Stepwise changes to a minibinder against a bacterial PBP domain-containing protein

Target, a bacterial PBP domain-containing protein (possibly one domain of it): MEVMKQNVRGNWLRIAALLSTAAMAGYASFAAIKNMAVVISAGSKLSDVPLADLVKMCKGTQKTWPDGKNFILVLKNPEAPEMRVAVQKLFGDASGDLKAAIAKLKESHLIVKIVGSDEDLLRTVEATPGAVGILDVYSINSSVKVLRVDGKLPFDMGYALKGN

Starting minibinder, 83 residues: DEELFREADNYVFEFRLKNGQWLRMSGKDFKELPPEFFRKNGMREARLVTAVGEPEEKTDENLSEKERAVLRFVQRLLREIMA

In silico complex, binder last:
Amino acid sequence: MEVMKQNVRGNWLRIAALLSTAAMAGYASFAAIKNMAVVISAGSKLSDVPLADLVKMCKGTQKTWPDGKNFILVLKNPEAPEMRVAVQKLFGDASGDLKAAIAKLKESHLIVKIVGSDEDLLRTVEATPGAVGILDVYSINSSVKVLRVDGKLPFDMGYALKGN
Amino acid sequence: DEELFREADNYVFEFRLKNGQWLRMSGKDFKELPPEFFRKNGMREARLVTAVGEPEEKTDENLSEKERAVLRFVQRLLREIMA
Repeated sequence: MEVMKQNVRGNWLRIAALLSTAAMAGYASFAAIKNMAVVISAGSKLSDVPLADLVKMCKGTQKTWPDGKNFILVLKNPEAPEMRVAVQKLFGDASGDLKAAIAKLKESHLIVKIVGSDEDLLRTVEATPGAVGILDVYSINSSVKVLRVDGKLPFDMGYALKGN
Repeated sequence: DEELFREADNYVFEFRLKNGQWLRMSGKDFKELPPEFFRKNGMREARLVTAVGEPEEKTDENLSEKERAVLRFVQRLLREIMA
């Protein structure tokens, strides 16, 4: 039997028990709601973007950030259910037809990179100047910076890219 | 400790990511996030911002004894997650 350190192991068990109870109750209530983070390279000086500017960029009518870099959109497979909120809010497609949204994105003059995982999304955003990614806030890491959208962060009340 | 755990739901906290960004969330959101979220983001610092529903942000100097106790409890949980 492996000897556990008195201070650290005991505290972990109490934390895990408390968090497990809250998580189970929360999951029953919130399984369908997503807060989709907008992420950019941690080295970027950008900190905020109006939702209207994101919409223009996703339509291809605005092709650069305020700092002059080209807008590049990095998306995980839009057929993933969590992408529905971003598709509806940014592309205005109330149908939620992800295949149609993908086709529209690829046919635009917008530079779009489709990746297979959250890890690939974060790596691509970190490595690509002017890239912005959209993913579940639970999946962020410290290699990226979370942009405010209309001044709000993903857990703020009234955040635009929240829904089911 | 159970009382402080429940009381945390009434407050909004900020946690500092390794990259220097502060991420704001309620105590309820903090409790619902998996420990791995804090570890991968290097979140070692926390501060209390406001009570849920109140617009005025607080400073460390303006915290009541109850608010300090709740913040210290959340900071202790965070240290245990990060240990």

The site lies mainly between target Val137 and Asp156, taking in a short helix, a loop, a strand and a further loop. At the start, binder Asn19 and Gln21 hydrogen-bond to the target backbone at Ser142, Val144 and Val146, while binder Lys40 and Asn41 do so at Tyr138, Ile140 and Ser142. Binder Met25, Asp29 and Leu33 rest against target Phe155, and binder Leu33, Pro34 and Phe37 against target Tyr138. All structures and outcomes here are computed, not measured.

Step 1. The short version for L23F: likely better binding, by prediction. On the binder's second strand, Leu23 only grazes target Ile140, Leu153 and Phe155. The larger ring reaches target Val137, Ile140, Val146, Pro154 and Phe155, and probably fills this hydrophobic patch better. The binder shifts, giving up its Lys18 and Leu77 contacts. The change is kept.

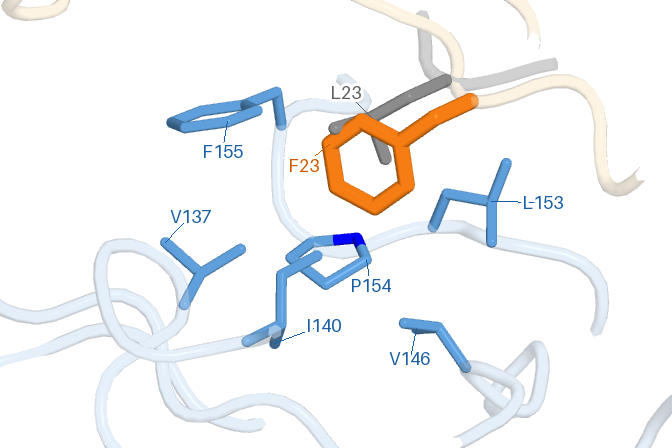
L23F, with the old side chain gray, the new one orange, and target residues including Val137, Ile140, Val146 and Phe155 blue. These views use one predicted model apiece and draw its polar contacts as dashes; the description keeps to bonds found in a majority of the models.

Step 2. Once F5R/R24A is in the sequence, predicted affinity is far lower. Binder Phe5, in the first helix, has no stable contact beforehand, and binder Arg24, on the second strand, sits near the like-charged target Arg148. Removing that repulsion might seem helpful, but the variant cannot be placed reliably, so contacts offer no explanation. Both changes are dropped.

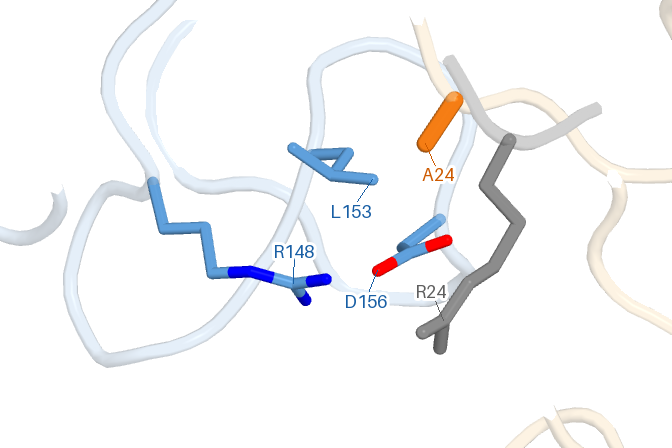
R24A beside target Arg148, Leu153 and Asp156.

Step 3. Predicted binding to the target after R16K/L33S: greatly improved. Binder position 16, on the first strand, makes no lasting contact either way. In a binder loop, Leu33 lies against target Tyr138 and Phe155, whereas Ser33 leaves Phe155 and adds a hydrogen bond to Tyr138. That bond may outweigh the contacts lost at binder Phe23 and Asn41, though neither change is tested alone. Both carry forward.

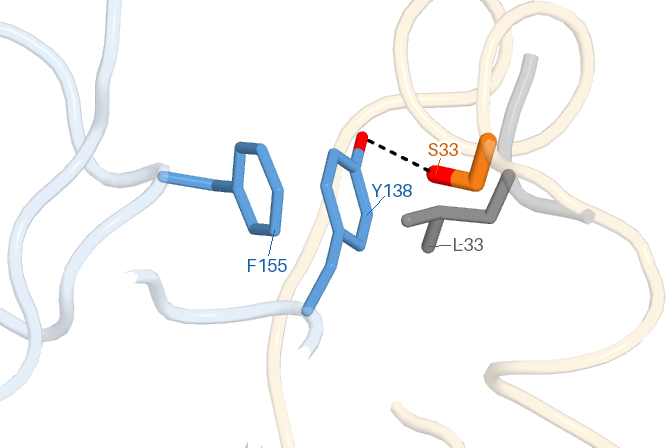
L33S beside target Tyr138 and Phe155.

Step 4. Under the N41L/Q75K variant, interaction with the target is predicted to be disfavoured. Binder Asn41, in the third helix, hydrogen-bonds to the backbone of target Ile140. Leucine touches target Ile140 and Asn141, but its side chain cannot make that bond, a plausible cost, and the binder moves. Binder position 75, in the fourth helix, stays out of contact. Neither change is kept.

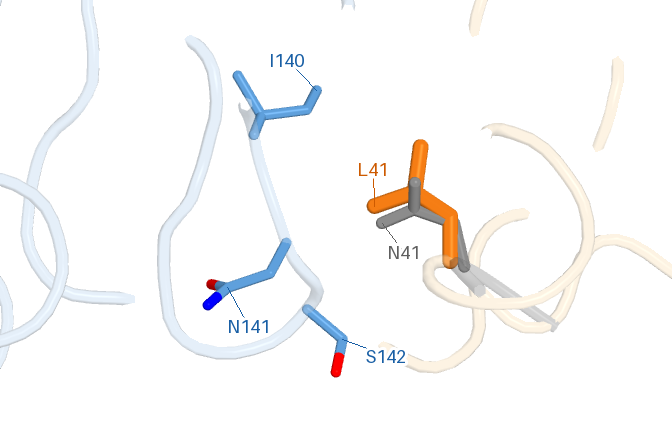
N41L beside target Ile140, Asn141 and Ser142.

Step 5 evaluates L17N/F37L. This binder is predicted to bind more weakly than the best design so far. Binder position 17, on the first strand, loses its light touch on target Ile140. In the third helix, Leu37 still meets target Tyr138 and Ile140, as Phe37 does. However, the binder shifts, its Ser33 leaves Tyr138, and its Asn19 loses the bond to target Val144, which may explain the decline. The pair is discarded.

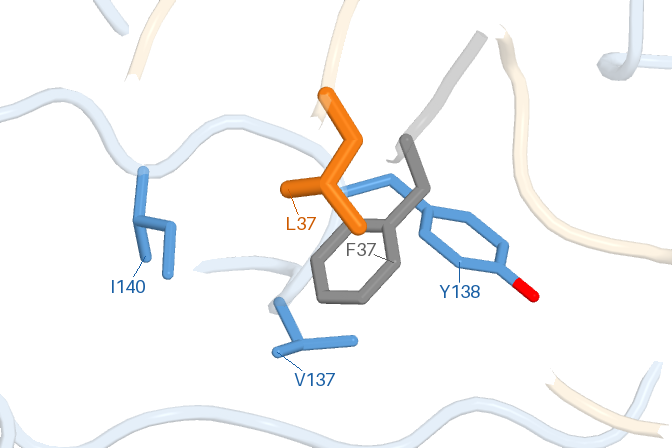
F37L beside target Val137, Tyr138 and Ile140.

Step 6. Modelled affinity following D29H/A51K, with the best design so far as reference, is roughly maintained. In the binder's second helix, His29 leans on target Phe155 just as Asp29 does, suggesting that this contact needs no negative charge. Binder position 51, on the third strand, has no regular partner before or after. Neither change is adopted.

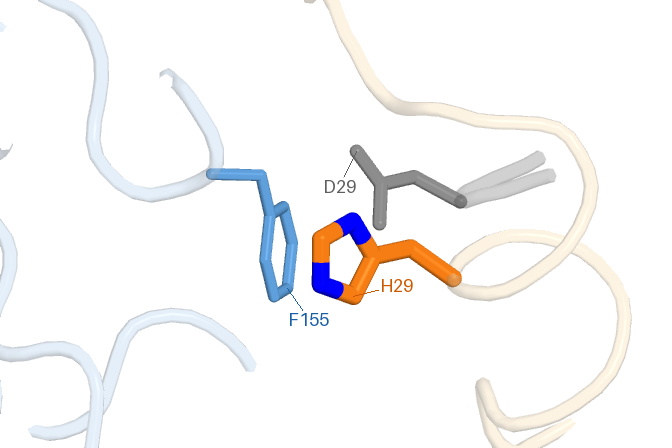
D29H beside target Phe155.

Step 7. The short version for D29N/F37A: much worse predicted binding. Binder Asn29 preserves the contact with target Phe155. Ala37, lacking the ring, loses target Ile140 and only brushes Tyr138, and binder Ser33 loses its hydrogen bond. Despite gains at binder Phe23 and Asn41, the missing hydrophobic bulk seems the likelier cause. The pair is dropped.

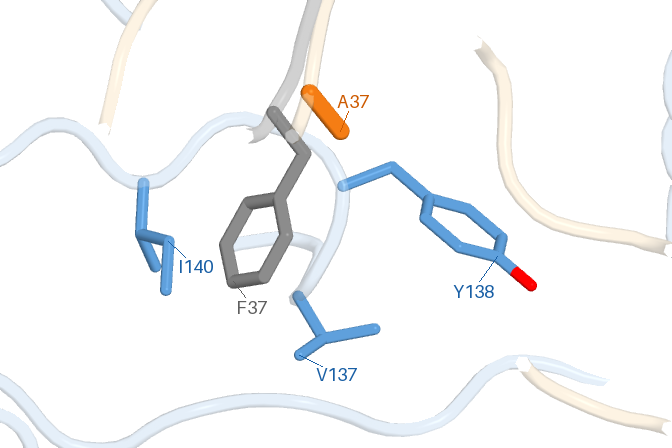
F37A beside target Val137, Tyr138 and Ile140.

Step 8. Once F23S/D29Y is in the sequence, expected affinity is far lower. Binder Tyr29 keeps target Phe155 and adds hydrogen bonds to target Asn35 and Lys162, but small, polar Ser23 abandons the hydrophobic patch. The binder repositions, and its Asn19, Gln21 and Asn41 each lose a bond to the target backbone. The new bonds apparently cannot compensate, and neither change stays.

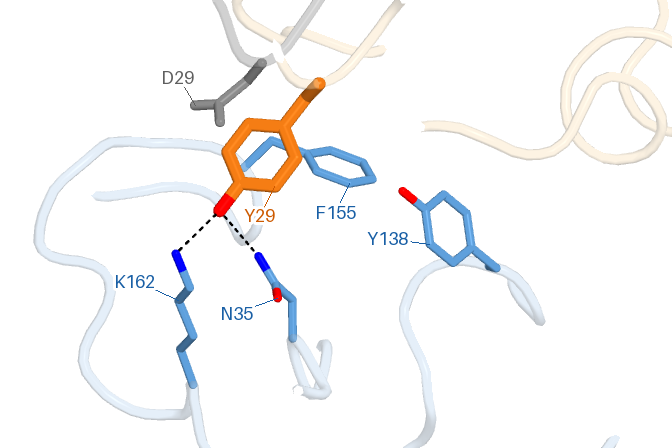
D29Y beside target Asn35, Tyr138, Phe155 and Lys162.

Step 9. Computed binding to the target after K18L/R24M: sharply reduced. Binder loop position 18 touches target Ser142 with either side chain. Met24 removes the like charge near target Arg148 but only skims Phe155 and Asp156. The contacts do not readily explain so large a loss, although arginine may be useful near the acidic Asp156. Both changes are set aside.

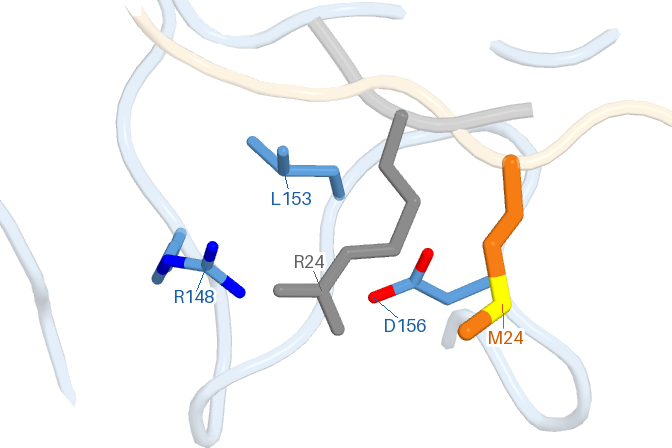
R24M beside target Arg148, Leu153 and Asp156.

Step 10. Under the F23Y/K40L variant, the modelled interaction is strongly disfavoured. No dependable bound arrangement emerges, so only the old contacts offer clues. Tyrosine would bring a hydroxyl into the nonpolar patch that binder Phe23 occupies, and leucine would lack the amine with which binder Lys40, in the third helix, can bond to the backbone of target Tyr138. Either could matter, and neither is kept.

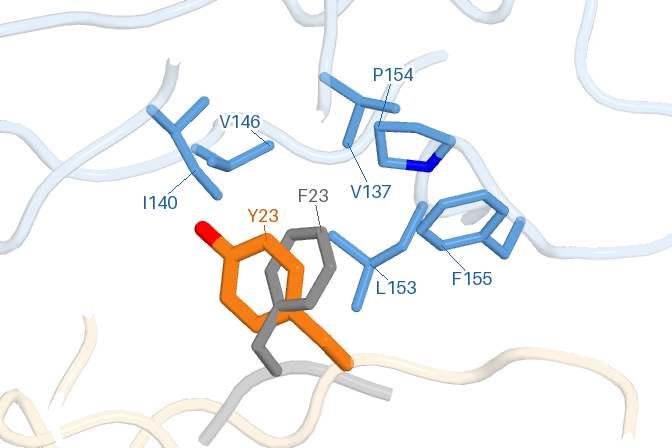
F23Y beside target Val137, Val146, Pro154 and Phe155.

Step 11 evaluates R24L/S33A. This binder is predicted to bind far more weakly than the best design so far. Binder Leu24 trades the charge near target Arg148 for glancing contact with Phe155 and Asp156. Binder Ala33 still touches target Tyr138 but has no hydroxyl to bond with it, and packing around binder Phe23 and Phe37 rearranges. Losing the arginine, the hydrogen bond or both could be responsible. The pair is discarded.

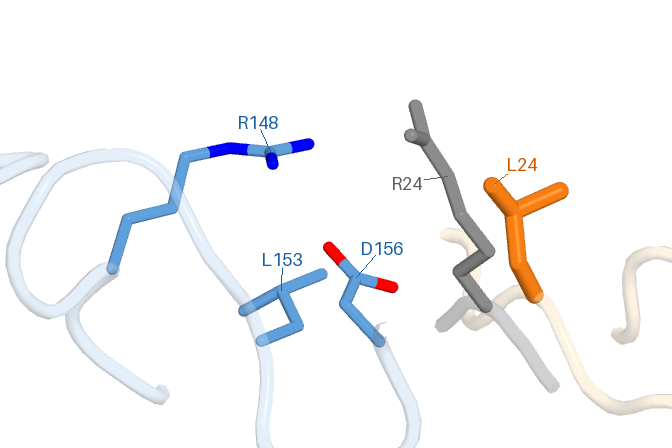
R24L beside target Arg148, Leu153 and Asp156.

Step 12. Predicted affinity following Q21N/M25I stays about level with the best design so far. On the binder's second strand, the shorter Asn21 loses the backbone bond and packing at target Val146, while Ile25 takes over from methionine against target Phe155. Binder Asn19 and Phe23 also lose contacts. New ones, from binder Phe23 to target Ile140 and binder Arg24 to target Leu153, may offset this. The changes are not adopted.

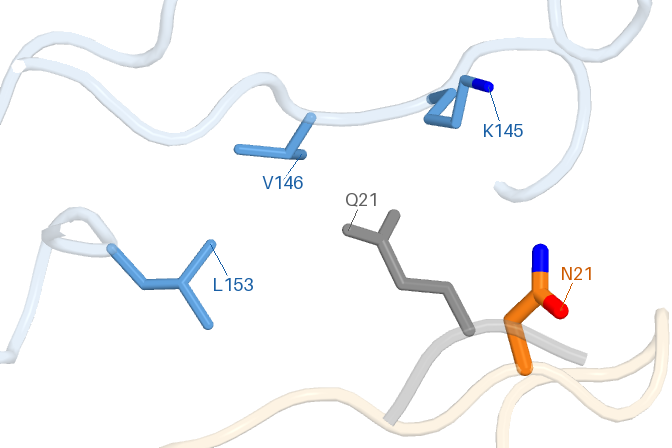
Q21N beside target Lys145, Val146 and Leu153.

Step 13. The short version for L17F/F37Y: binding is expected to be much worse. Binder Phe17 presses on target Ile140, Asn141 and Ser142, where leucine hardly reaches, and binder Tyr37 keeps target Tyr138 but loses Ile140. The binder shifts, breaking its bonds to the backbone of target Val144 and Val146. Added bulk around Ile140 may be pushing it out of register. Both changes are dropped.

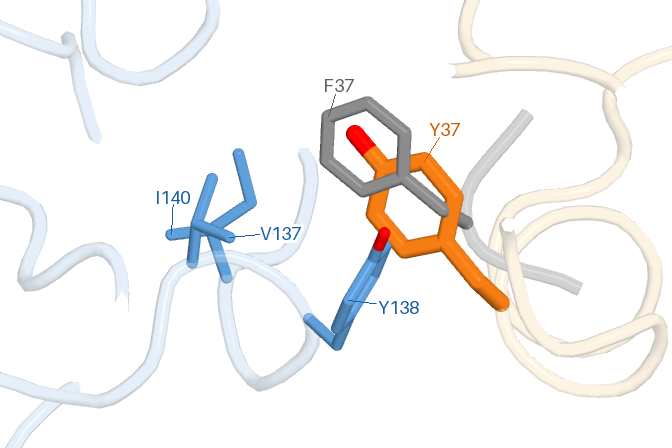
F37Y beside target Val137, Tyr138 and Ile140.

Step 14. Once L17S/F23L is in the sequence, predicted affinity is higher. Binder Ser17 grazes target Ser142 instead of Ile140, and the restored Leu23 keeps only target Val146 from the hydrophobic patch. The binder resettles, and its Asn41 gains contact with target Asn141 and a bond to the backbone of target Ser142. Smaller side chains may allow a closer fit to this loop. Both changes carry forward.

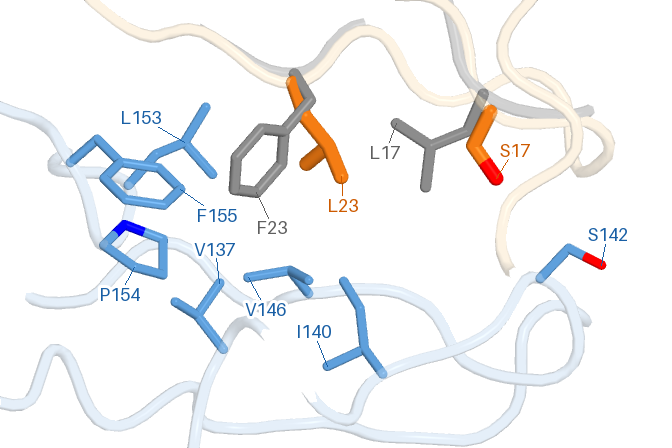
L17S/F23L beside target Ile140, Ser142, Val146 and Phe155.

Step 15. Modelled binding to the target after L23F: reduced. Binder Phe23 adds target Ile140 to the Val146 contact, but binder Asp29 leaves target Phe155 and binder Arg24 moves away from target Arg148. The same change helps in step 1, so its value appears to depend on the rest of the binder, which now has Lys16, Ser17 and Ser33. Leucine stays.

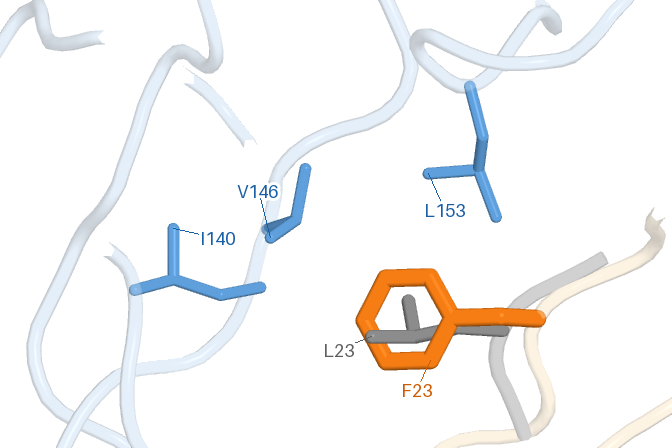
L23F beside target Ile140, Val146 and Leu153.

Step 16. Under the L23K variant, interaction with the target is predicted to be heavily disfavoured. Binder Leu23 sits against target Val146, and with lysine there is no trustworthy placement to inspect. The cost of burying a charge on a nonpolar surface is a reasonable explanation. The change is dropped.

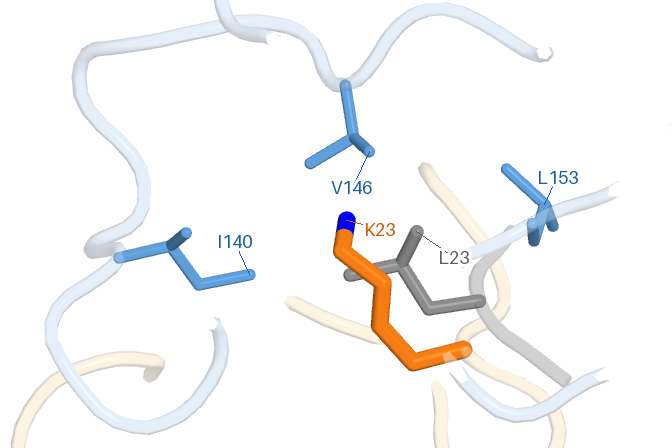
L23K beside target Ile140, Val146 and Leu153.

Step 17 evaluates K40N. This binder is predicted to bind about as strongly as the best design so far. Binder Lys40 bonds to the backbone of target Tyr138, while Asn40 only brushes target Ile140, Asn141 and Ser142. That bond therefore looks dispensable here. Lysine is retained.

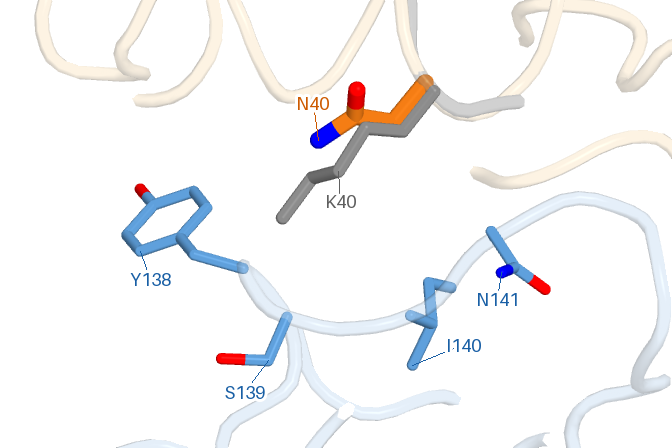
K40N beside target Tyr138, Ser139, Ile140 and Asn141.

The best design overall comes from step 14 and differs from the start by R16K/L17S/L33S. It is predicted to bind far better than the start, with a confidently modelled interface.

Final sequence: DEELFREADNYVFEFKSKNGQWLRMSGKDFKESPPEFFRKNGMREARLVTAVGEPEEKTDENLSEKERAVLRFVQRLLREIMA

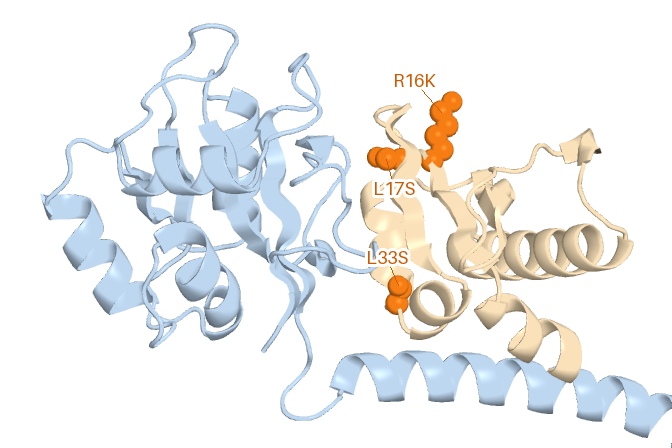
The final complex, with the target pale blue, the binder pale orange, and side chains that differ from the start as orange spheres.

The predictions favour a binder that combines hydrogen bonds to the target backbone with well-fitted hydrophobic packing. Amide side chains at binder Asn19, Gln21 and Asn41 follow the backbone from target Ile140 to Val146, although the Gln21 bond can be spared alongside M25I. Around target Tyr138, the preferred set is binder Phe37, Pro34 and a small hydrogen-bonding Ser33. Binder positions 25 and 29 cover target Phe155 and tolerate some variety. Binder position 23 needs a nonpolar side chain against target Val146, with leucine preferred in the final setting, which includes a small Ser17.

The predictions also favour keeping binder Arg24, which forms a salt bridge with target Asp156 in the final model despite the nearby Arg148. Every variant replacing binder Arg24 or Phe37 fares worse, though each carries a second change. Besides those replacements, they argue against polar or charged groups at binder position 23, and against extra bulk that gains local contact at the expense of bonds to the target backbone.